The target is a transposase IS200-like domain-containing protein from Saprospiraceae.

Target sequence: MRTNPHLPYRKDLRLKGNDYSREGAYFITICCQEMRHRFGKVINGVMQFNECGQIAHDEWAELKARYPHCDFDVFQIMPNHLHGIVVVGAQTVPVLAGTTARVVRAASISDMMSAYKSIVACRCLEIYKSKNQQMGKLWLRSYDDEIIRDERAFKSISNYIINNPKKWSEK

Starting minibinder sequence: QDELEELVEFFFRMFRRFFRRIQERNAEDEDDDEDDDEDEEEYAEFFYEMFQDLYEEFRRRRRRRRRRRR

This is the structural model for those sequences.
């Protein structure tokens, strides 16, 4: 936990070598603009989705179908953010082109998260339009990912994600 | 207990990453999009708050354990 005061501050070689398109498990965080509560509220430790929250949930649940090289089972939509674990497998996937199978580069985490954010924003915009309301910018730009280095960390982070609504209520 | 310490370290690492990116951008004196700067600051603040909440809980559990042994 404690940082080493002698660590190089310009670059962290461990972070630099972390290629987000590589195999591994990654902790994902995506936040709403201004931390606004866009997806609903937590009541008695249970996340209660509004329409946009349901969209954010459903689109995350569809990621496995869109990106079969990854696993997206652990996630939680919160009122102003979401967390998930993306387990990345092969860097290439087979596709059928005519009678010959081909191998193409699989989408990166950055590609997948960018597409996810765009789809959710597009669908949420339709909700705002139907209510004659202005949505503005739904998400903070970009997202955060952090590699999960071992099974203990994976378990700890999974439990944190699953228990996030309960922890939210305790504040 | 081990789980809480793991999370504290994990969220502190995320905060440091954003803080370092903000410092590097400032040092280069680039006139980047102000919205990008604010977004990175919001992420940094988000992760710092998560780290602080977990760290305070971690300290409470350590203090309670020590006092109980007396």
């Amino acid at each position: 936990m404690r940082t080493n005061p002698h660590l190089p501050y310009r670059k962290d070689l461990r972070l630099k070598g972390n290629d987000y398109s590589r195999e591994g498990a990654y902790f994902i965080t995506i936040c709403c603009q201004e931390m606004r509560h866009r997806f609903g509220k937590v009541i008695n430790g249970v996340m209660q989705f509004n329409e946009c929250g349901q969209i954010a949930h459903d689109e995350w649940a569809e990621l496995k179908a869109r990106y079969p090289h990854c696993d997206f089972d652990v996630f939680q939509i919160m009122p102003n953010h979401l967390h998930g674990i993306v387990v990345v497998g092969a860097q290439t996937v087979p596709v059928l082109a005519g009678t010959t199978a081909r191998v193409v580069r699989a989408a990166s985490i950055s590609d997948m998260m960018s597409a996810y954010k765009s789809i959710v924003a597009c669908r949420c915009l339709e909700i705002y339009k139907s209510k004659n309301q202005q949505m503005g910018k739904l998400w903070l730009r970009s997202y955060d990912d952090e590699i999960i280095r071992d099974e203990r960390a994976f378990k700890s982070i999974s439990n944190y994600i699953i228990n996030n609504p309960k922890k939210w209520s305790e504040k | 207990q081990d789980e809480l310490e793991e999370l504290v370290e994990f969220f502190f690492r995320m905060f440091r990453r954003f803080f370092r990116r903000i410092q590097e951008r400032n040092a280069e004196d680039e006139d980047d999009d102000e919205d990008d700067d604010e977004d990175e600051e919001e992420y940094a603040e988000f992760f710092y708050e998560m780290f602080q909440d977990l760290y305070e809980e971690f300290r409470r559990r350590r203090r309670r354990r020590r006092r109980r042994r007396r």

All structures and changes in binding described here are computed predictions, not measurements.

The first candidate substitutes F to I at position 46 and Y to N at position 55. Relative to the starting design, it is predicted to bind far worse. F46, in the binder's second helix, rests against target T29, C31, M35, H81 and H83, whereas Y55 makes no lasting contact. The variant cannot be placed reliably on the target. Loss of the aromatic ring at 46 is a plausible cause, although the substitutions are not separated.

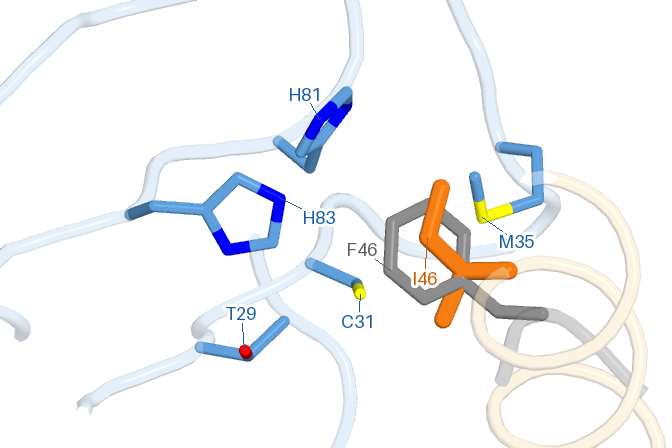
F to I at position 46 is shown with target T29, C31, M35, H81 and H83, with the old side chain gray, the new one orange and target residues blue. In every panel, a dashed line is a polar contact in that particular model; a bond that most other predictions lack is treated as absent in the text.

With E to F at position 24, interaction with the target is expected to be essentially unaffected. Neither side chain engages the target consistently from this site in the first helix, so the ring gains no partner. The starting design remains the running best.

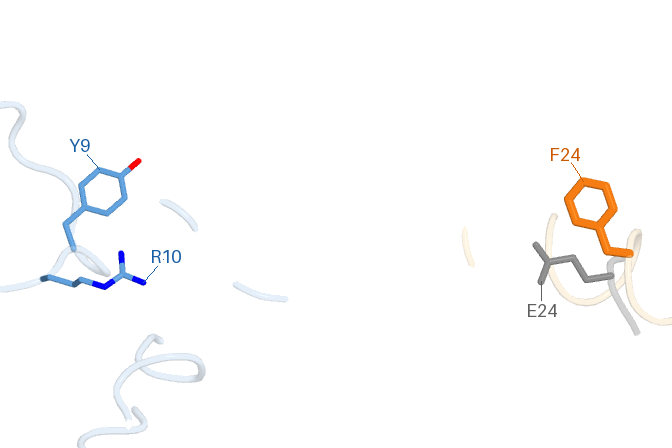
E to F at position 24 is shown with target Y9 and R10.

There is reason to expect that E to N at position 24 makes binding neither stronger nor weaker. The neutral amide also finds no stable contact, suggesting that this position is indifferent to side-chain chemistry. E24 stays.

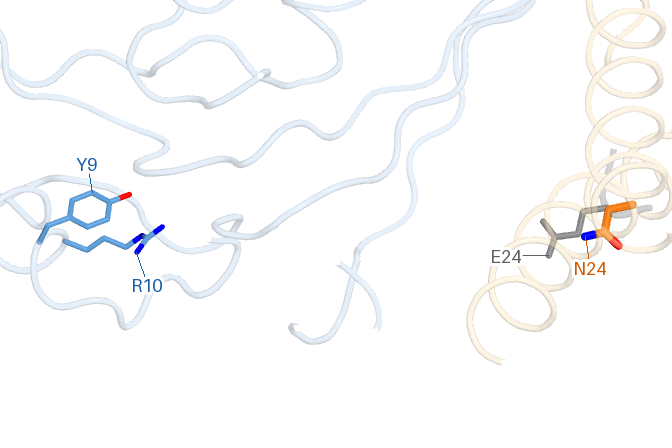
E to N at position 24 is shown with target Y9 and R10.

Relative to the running best, E to M at position 3 is predicted to bind worse. E3 lies against target S156 and hydrogen-bonds to N159. Methionine cannot reproduce that bond and leans on target R152 instead. The binder shifts, gaining contacts with target D144, M35 and F27, but its E6 loses a salt bridge to R152 and its L7 leaves S156 and I157. The glutamate may help hold the first helix in register, and it is retained.

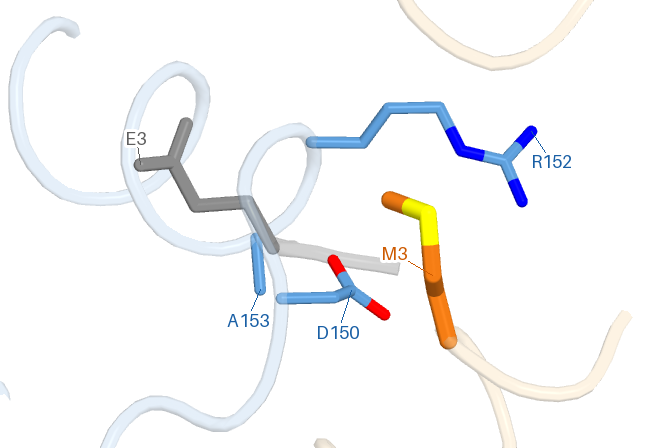
E to M at position 3 is shown with target D150, R152 and A153, with the old binder superposed on the new pose.

Under a candidate combining E to D at position 9 with D to A at position 35, the modelled interaction is about unchanged. Position 9 has no regular partner in either form, and A35 only grazes target R141. Both sites appear peripheral, and neither substitution is kept.

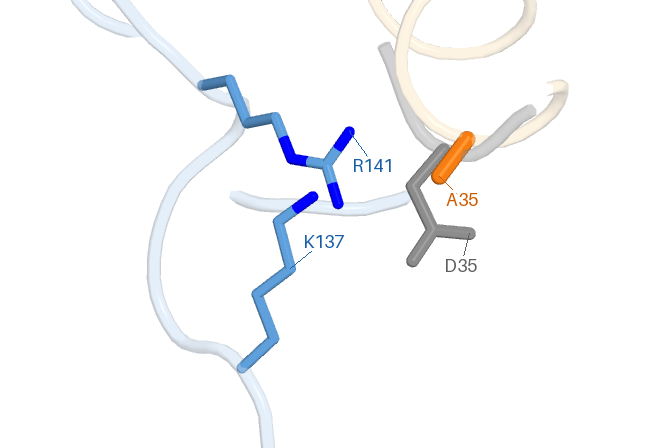
D to A at position 35 is shown with target K137 and R141.

F to Q at position 12, together with F to M at position 46, is expected to make binding far weaker. No dependable pose emerges. Methionine is hydrophobic but flexible, and may be a poor replacement for a flat ring against target C31, M35 and H81. F12 has no persistent target contact, although it could support the binder's fold, so the cause remains ambiguous.

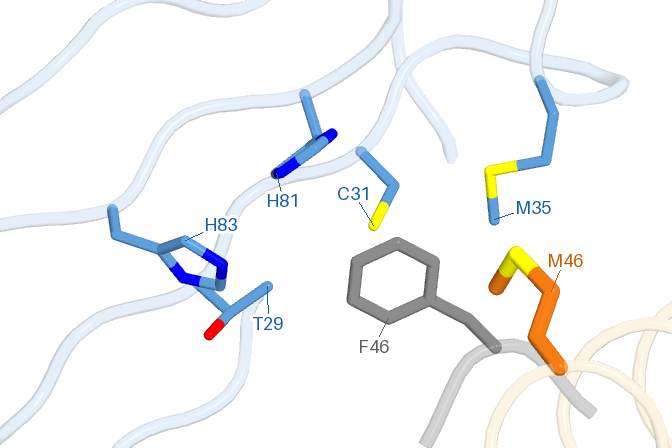
F to M at position 46 is superposed on the earlier design's pose, with target T29, C31, M35, H81 and H83.

The next candidate pairs Y to P at position 43 with F to Y at position 46 and, relative to the running best, is predicted to bind far worse. Y43 normally hydrogen-bonds to the backbone of target C31 and contacts C31 and L140. Proline removes that side chain and tends to break helices, while tyrosine adds a hydroxyl to the packed site at 46. Either could explain why the model finds no settled pose.

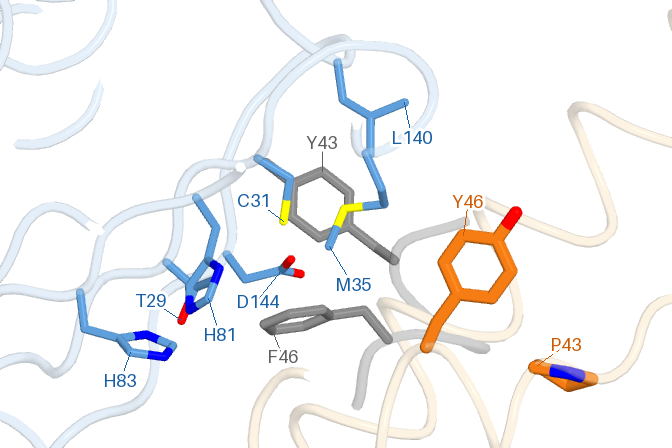
Y to P at position 43 and F to Y at position 46 are shown with target T29, C31, M35, H81, H83, L140 and D144.

Under the E to I substitution at position 6, interaction with the target is predicted to be favoured. E6 forms a salt bridge with target R152 but also sits near the like-charged D150. Isoleucine gives up both interactions and nestles against R152, A153 and S156. Nonpolar packing without the repulsion apparently outweighs the lost bridge. Elsewhere, binder Y43 gains a hydrogen bond to the target S142 backbone, and binder R13 is no longer close to target R149. This candidate becomes the running best.

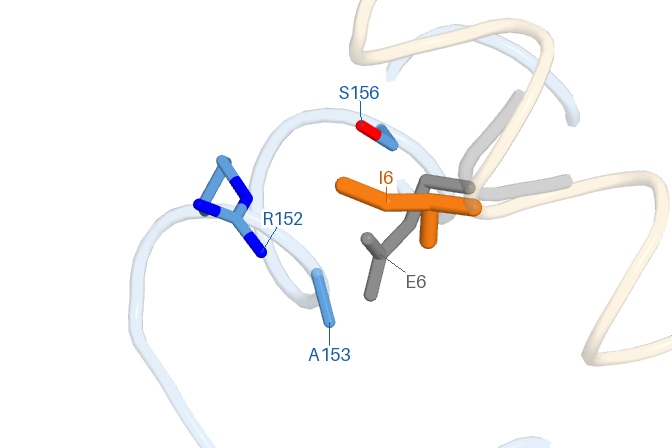
E to I at position 6 is shown with target R152, A153 and S156.

There is reason to expect that D to E at position 2, with D to Y at position 36, leaves binding about as strong as before. The longer E2 reaches target R152 to form a salt bridge, while Y36 replaces a salt bridge to target R141 with packing. The effects may cancel, or both may be small. Neither substitution is adopted.

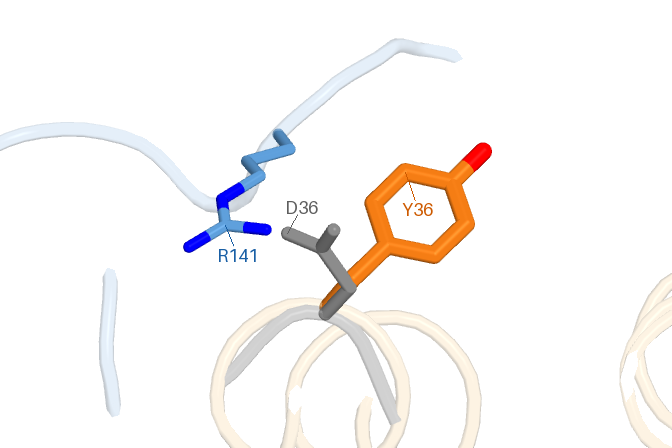
D to Y at position 36 is shown with target R141.

Relative to the running best, E to D at position 40 with M to E at position 50 is predicted to bind better. Position 40 stays clear of the target. M50 only brushes target Y160, whereas E50 lies against it, hydrogen-bonds to it and forms salt bridges with target K167 and K171. Binder M14 also gains contact with target D144, and F46 loses contact with T29. An acid facing lysines is the likeliest source of the gain, though it is not tested alone. Both substitutions are carried forward.

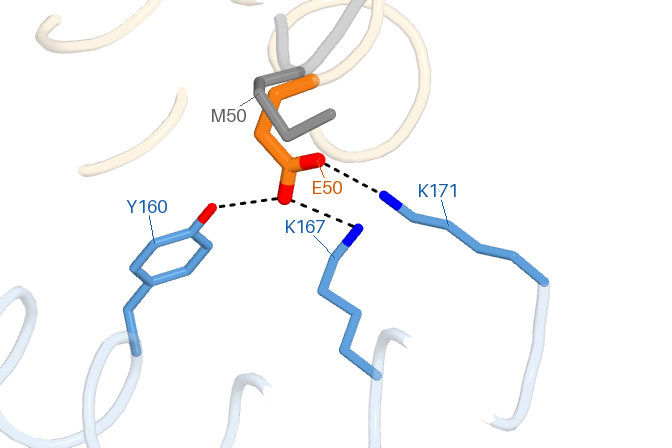
M to E at position 50 is shown with target Y160, K167 and K171.

With L to H at position 7 and Y to R at position 43, the computed interaction is strongly disfavoured. H7 hydrogen-bonds to target S156 but lacks the leucine's contact with I157. R43 loses the tyrosine's backbone hydrogen bonds to target C31 and S142, bonding instead to the R141 backbone and pairing with D144, which binder R17 no longer bridges. The new polar contacts seem not to compensate for the lost ones, and the running best stands.

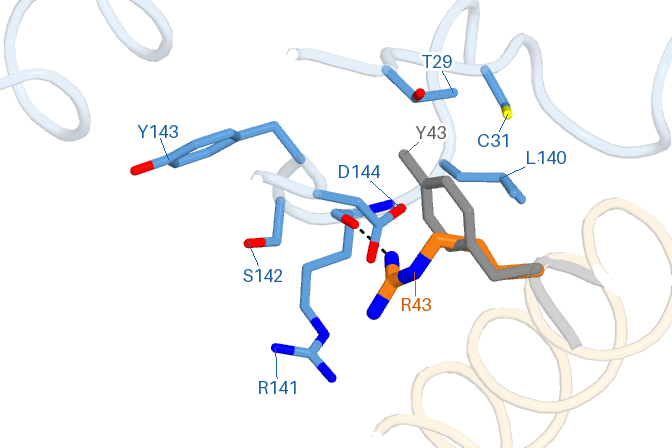
Y to R at position 43 is shown with target T29, C31, L140, R141, S142, Y143 and D144.

F to P at position 46 is expected to make binding far weaker. The variant has no credible pose, and here the loss belongs to a single substitution. Proline removes the ring from target C31, M35 and H81 and probably distorts the second helix too, so the result does not measure the ring's contribution alone.

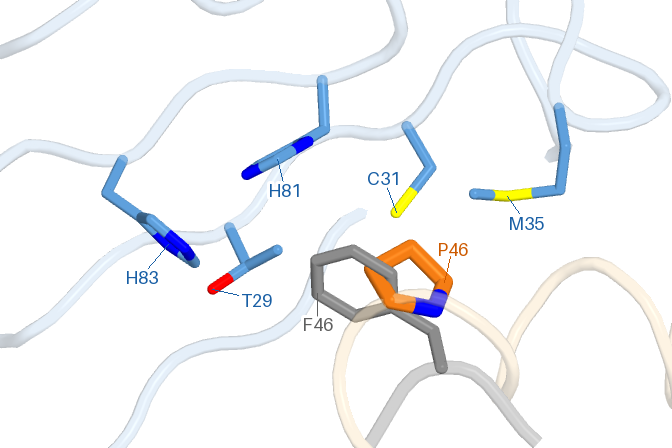
F to P at position 46 is shown with target T29, C31, M35, H81 and H83.

Relative to the running best, F to D at position 11 with Y to L at position 43 is predicted to bind far worse. Its placement is unresolved. Aspartate puts a charge where F11 meets the aromatic target residues F27 and Y160, and leucine cannot supply the side-chain hydrogen bonding of Y43. Either change could be responsible.

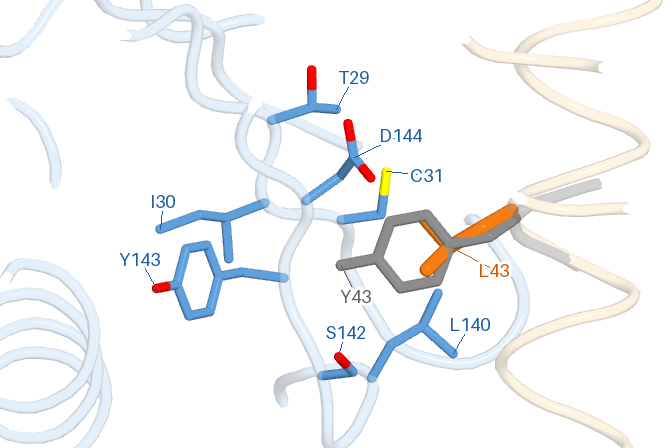
Y to L at position 43 is shown with target T29, I30, C31, L140, S142, Y143 and D144.

Under a candidate carrying R to I at position 17 and F to I at position 46, the predicted interaction is heavily disfavoured. Again no reliable pose is found. Isoleucine cannot maintain the salt bridges from R17 to target D144 and E146. Because the other candidate with I46 also fares badly, the result says little about position 17 itself.

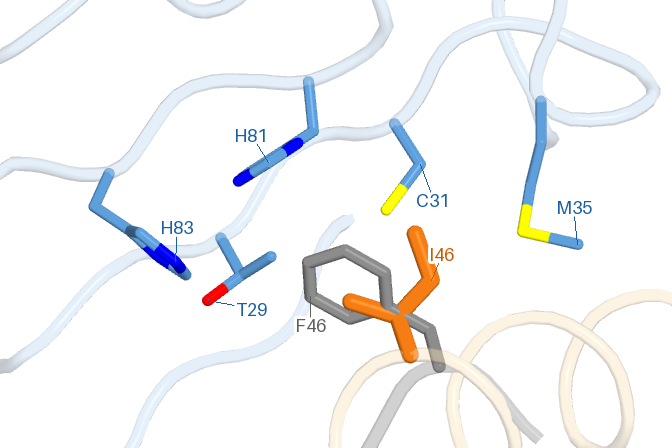
F to I at position 46 is shown with target T29, C31, M35, H81 and H83.

There is reason to expect that L to I at position 7, with E to P at position 50, makes binding much weaker. The model cannot position this variant with confidence. Proline removes the acid facing target Y160, K167 and K171 and may kink the helix. Isoleucine is the milder change, but its branching could alter the fit against target I157 and Y160.

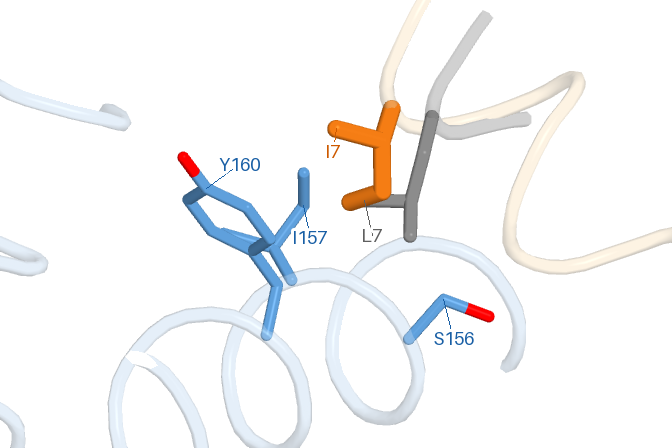
L to I at position 7 is shown with target S156, I157 and Y160.

Relative to the running best, F to M at position 10 with D to L at position 32 is predicted to bind better. M10 keeps contact with target E146 and I157, exchanging I147 and I148 for F27. Position 32, in the binder's loop, stays away from the target. Binder Y43 gains packing on target Y143, while M14 and D36 lose packing on D144 and R141, respectively, and R13 again approaches the like-charged R149. Flexible methionine may fit this site better, but the mixed contact changes do not settle the cause. Both substitutions enter the running best.

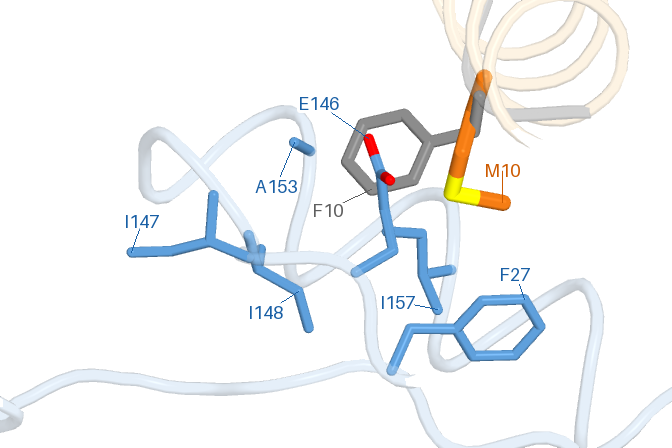
F to M at position 10 is shown with target F27, E146, I147, I148, A153 and I157.

With Y to L at position 43 and F to K at position 47, interaction is expected to be strongly disfavoured. L43 retains only the contact with target Y143, losing the backbone hydrogen bonds. K47 hydrogen-bonds to target T29 but lacks the ring's contact with D144. Despite new contacts elsewhere, binder R13 and R17 lose salt bridges to target E146 and D144, respectively, and M10 leaves F27. The aromatic pair may seat the binder as a whole, and both residues are retained.

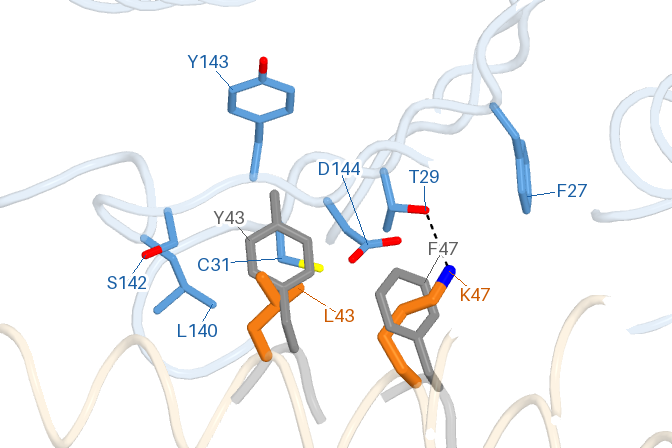
Y to L at position 43 and F to K at position 47 are shown with target F27, T29, C31, L140, S142, Y143 and D144, with the old binder superposed on the new pose.

The best design overall carries E to I at position 6, F to M at 10, D to L at 32, E to D at 40 and M to E at 50. It has a confidently modelled interface and is predicted to bind far better than the starting design.

Final sequence: QDELEILVEMFFRMFRRFFRRIQERNAEDEDLDEDDDEDDEEYAEFFYEEFQDLYEEFRRRRRRRRRRRR

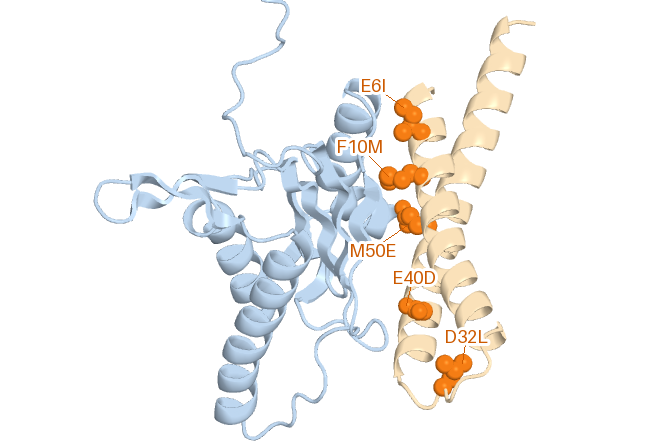
The final complex is shown with the target pale blue, the binder pale orange and side chains that differ from the start as orange spheres.

On the binder's first helix, the predictions favour nonpolar side chains at positions 6, 7, 10, 11 and 14, covering target F27, A153, I157 and Y160. They favour keeping glutamate at 3, and the arginines at 13 and 17 complement target E146 and D144. On the second helix, the favoured design has tyrosine at 43 to reach the target backbone, phenylalanine at 46 and 47, and acids at 39, 50 and 53 facing target K137, K167 and K171. Binder positions 9, 24 and 35 appear tolerant. The predictions argue against helical prolines, polar replacements at 7 and 11, and changes to the aromatic residues at 43, 46 and 47, although most of that evidence comes from paired substitutions.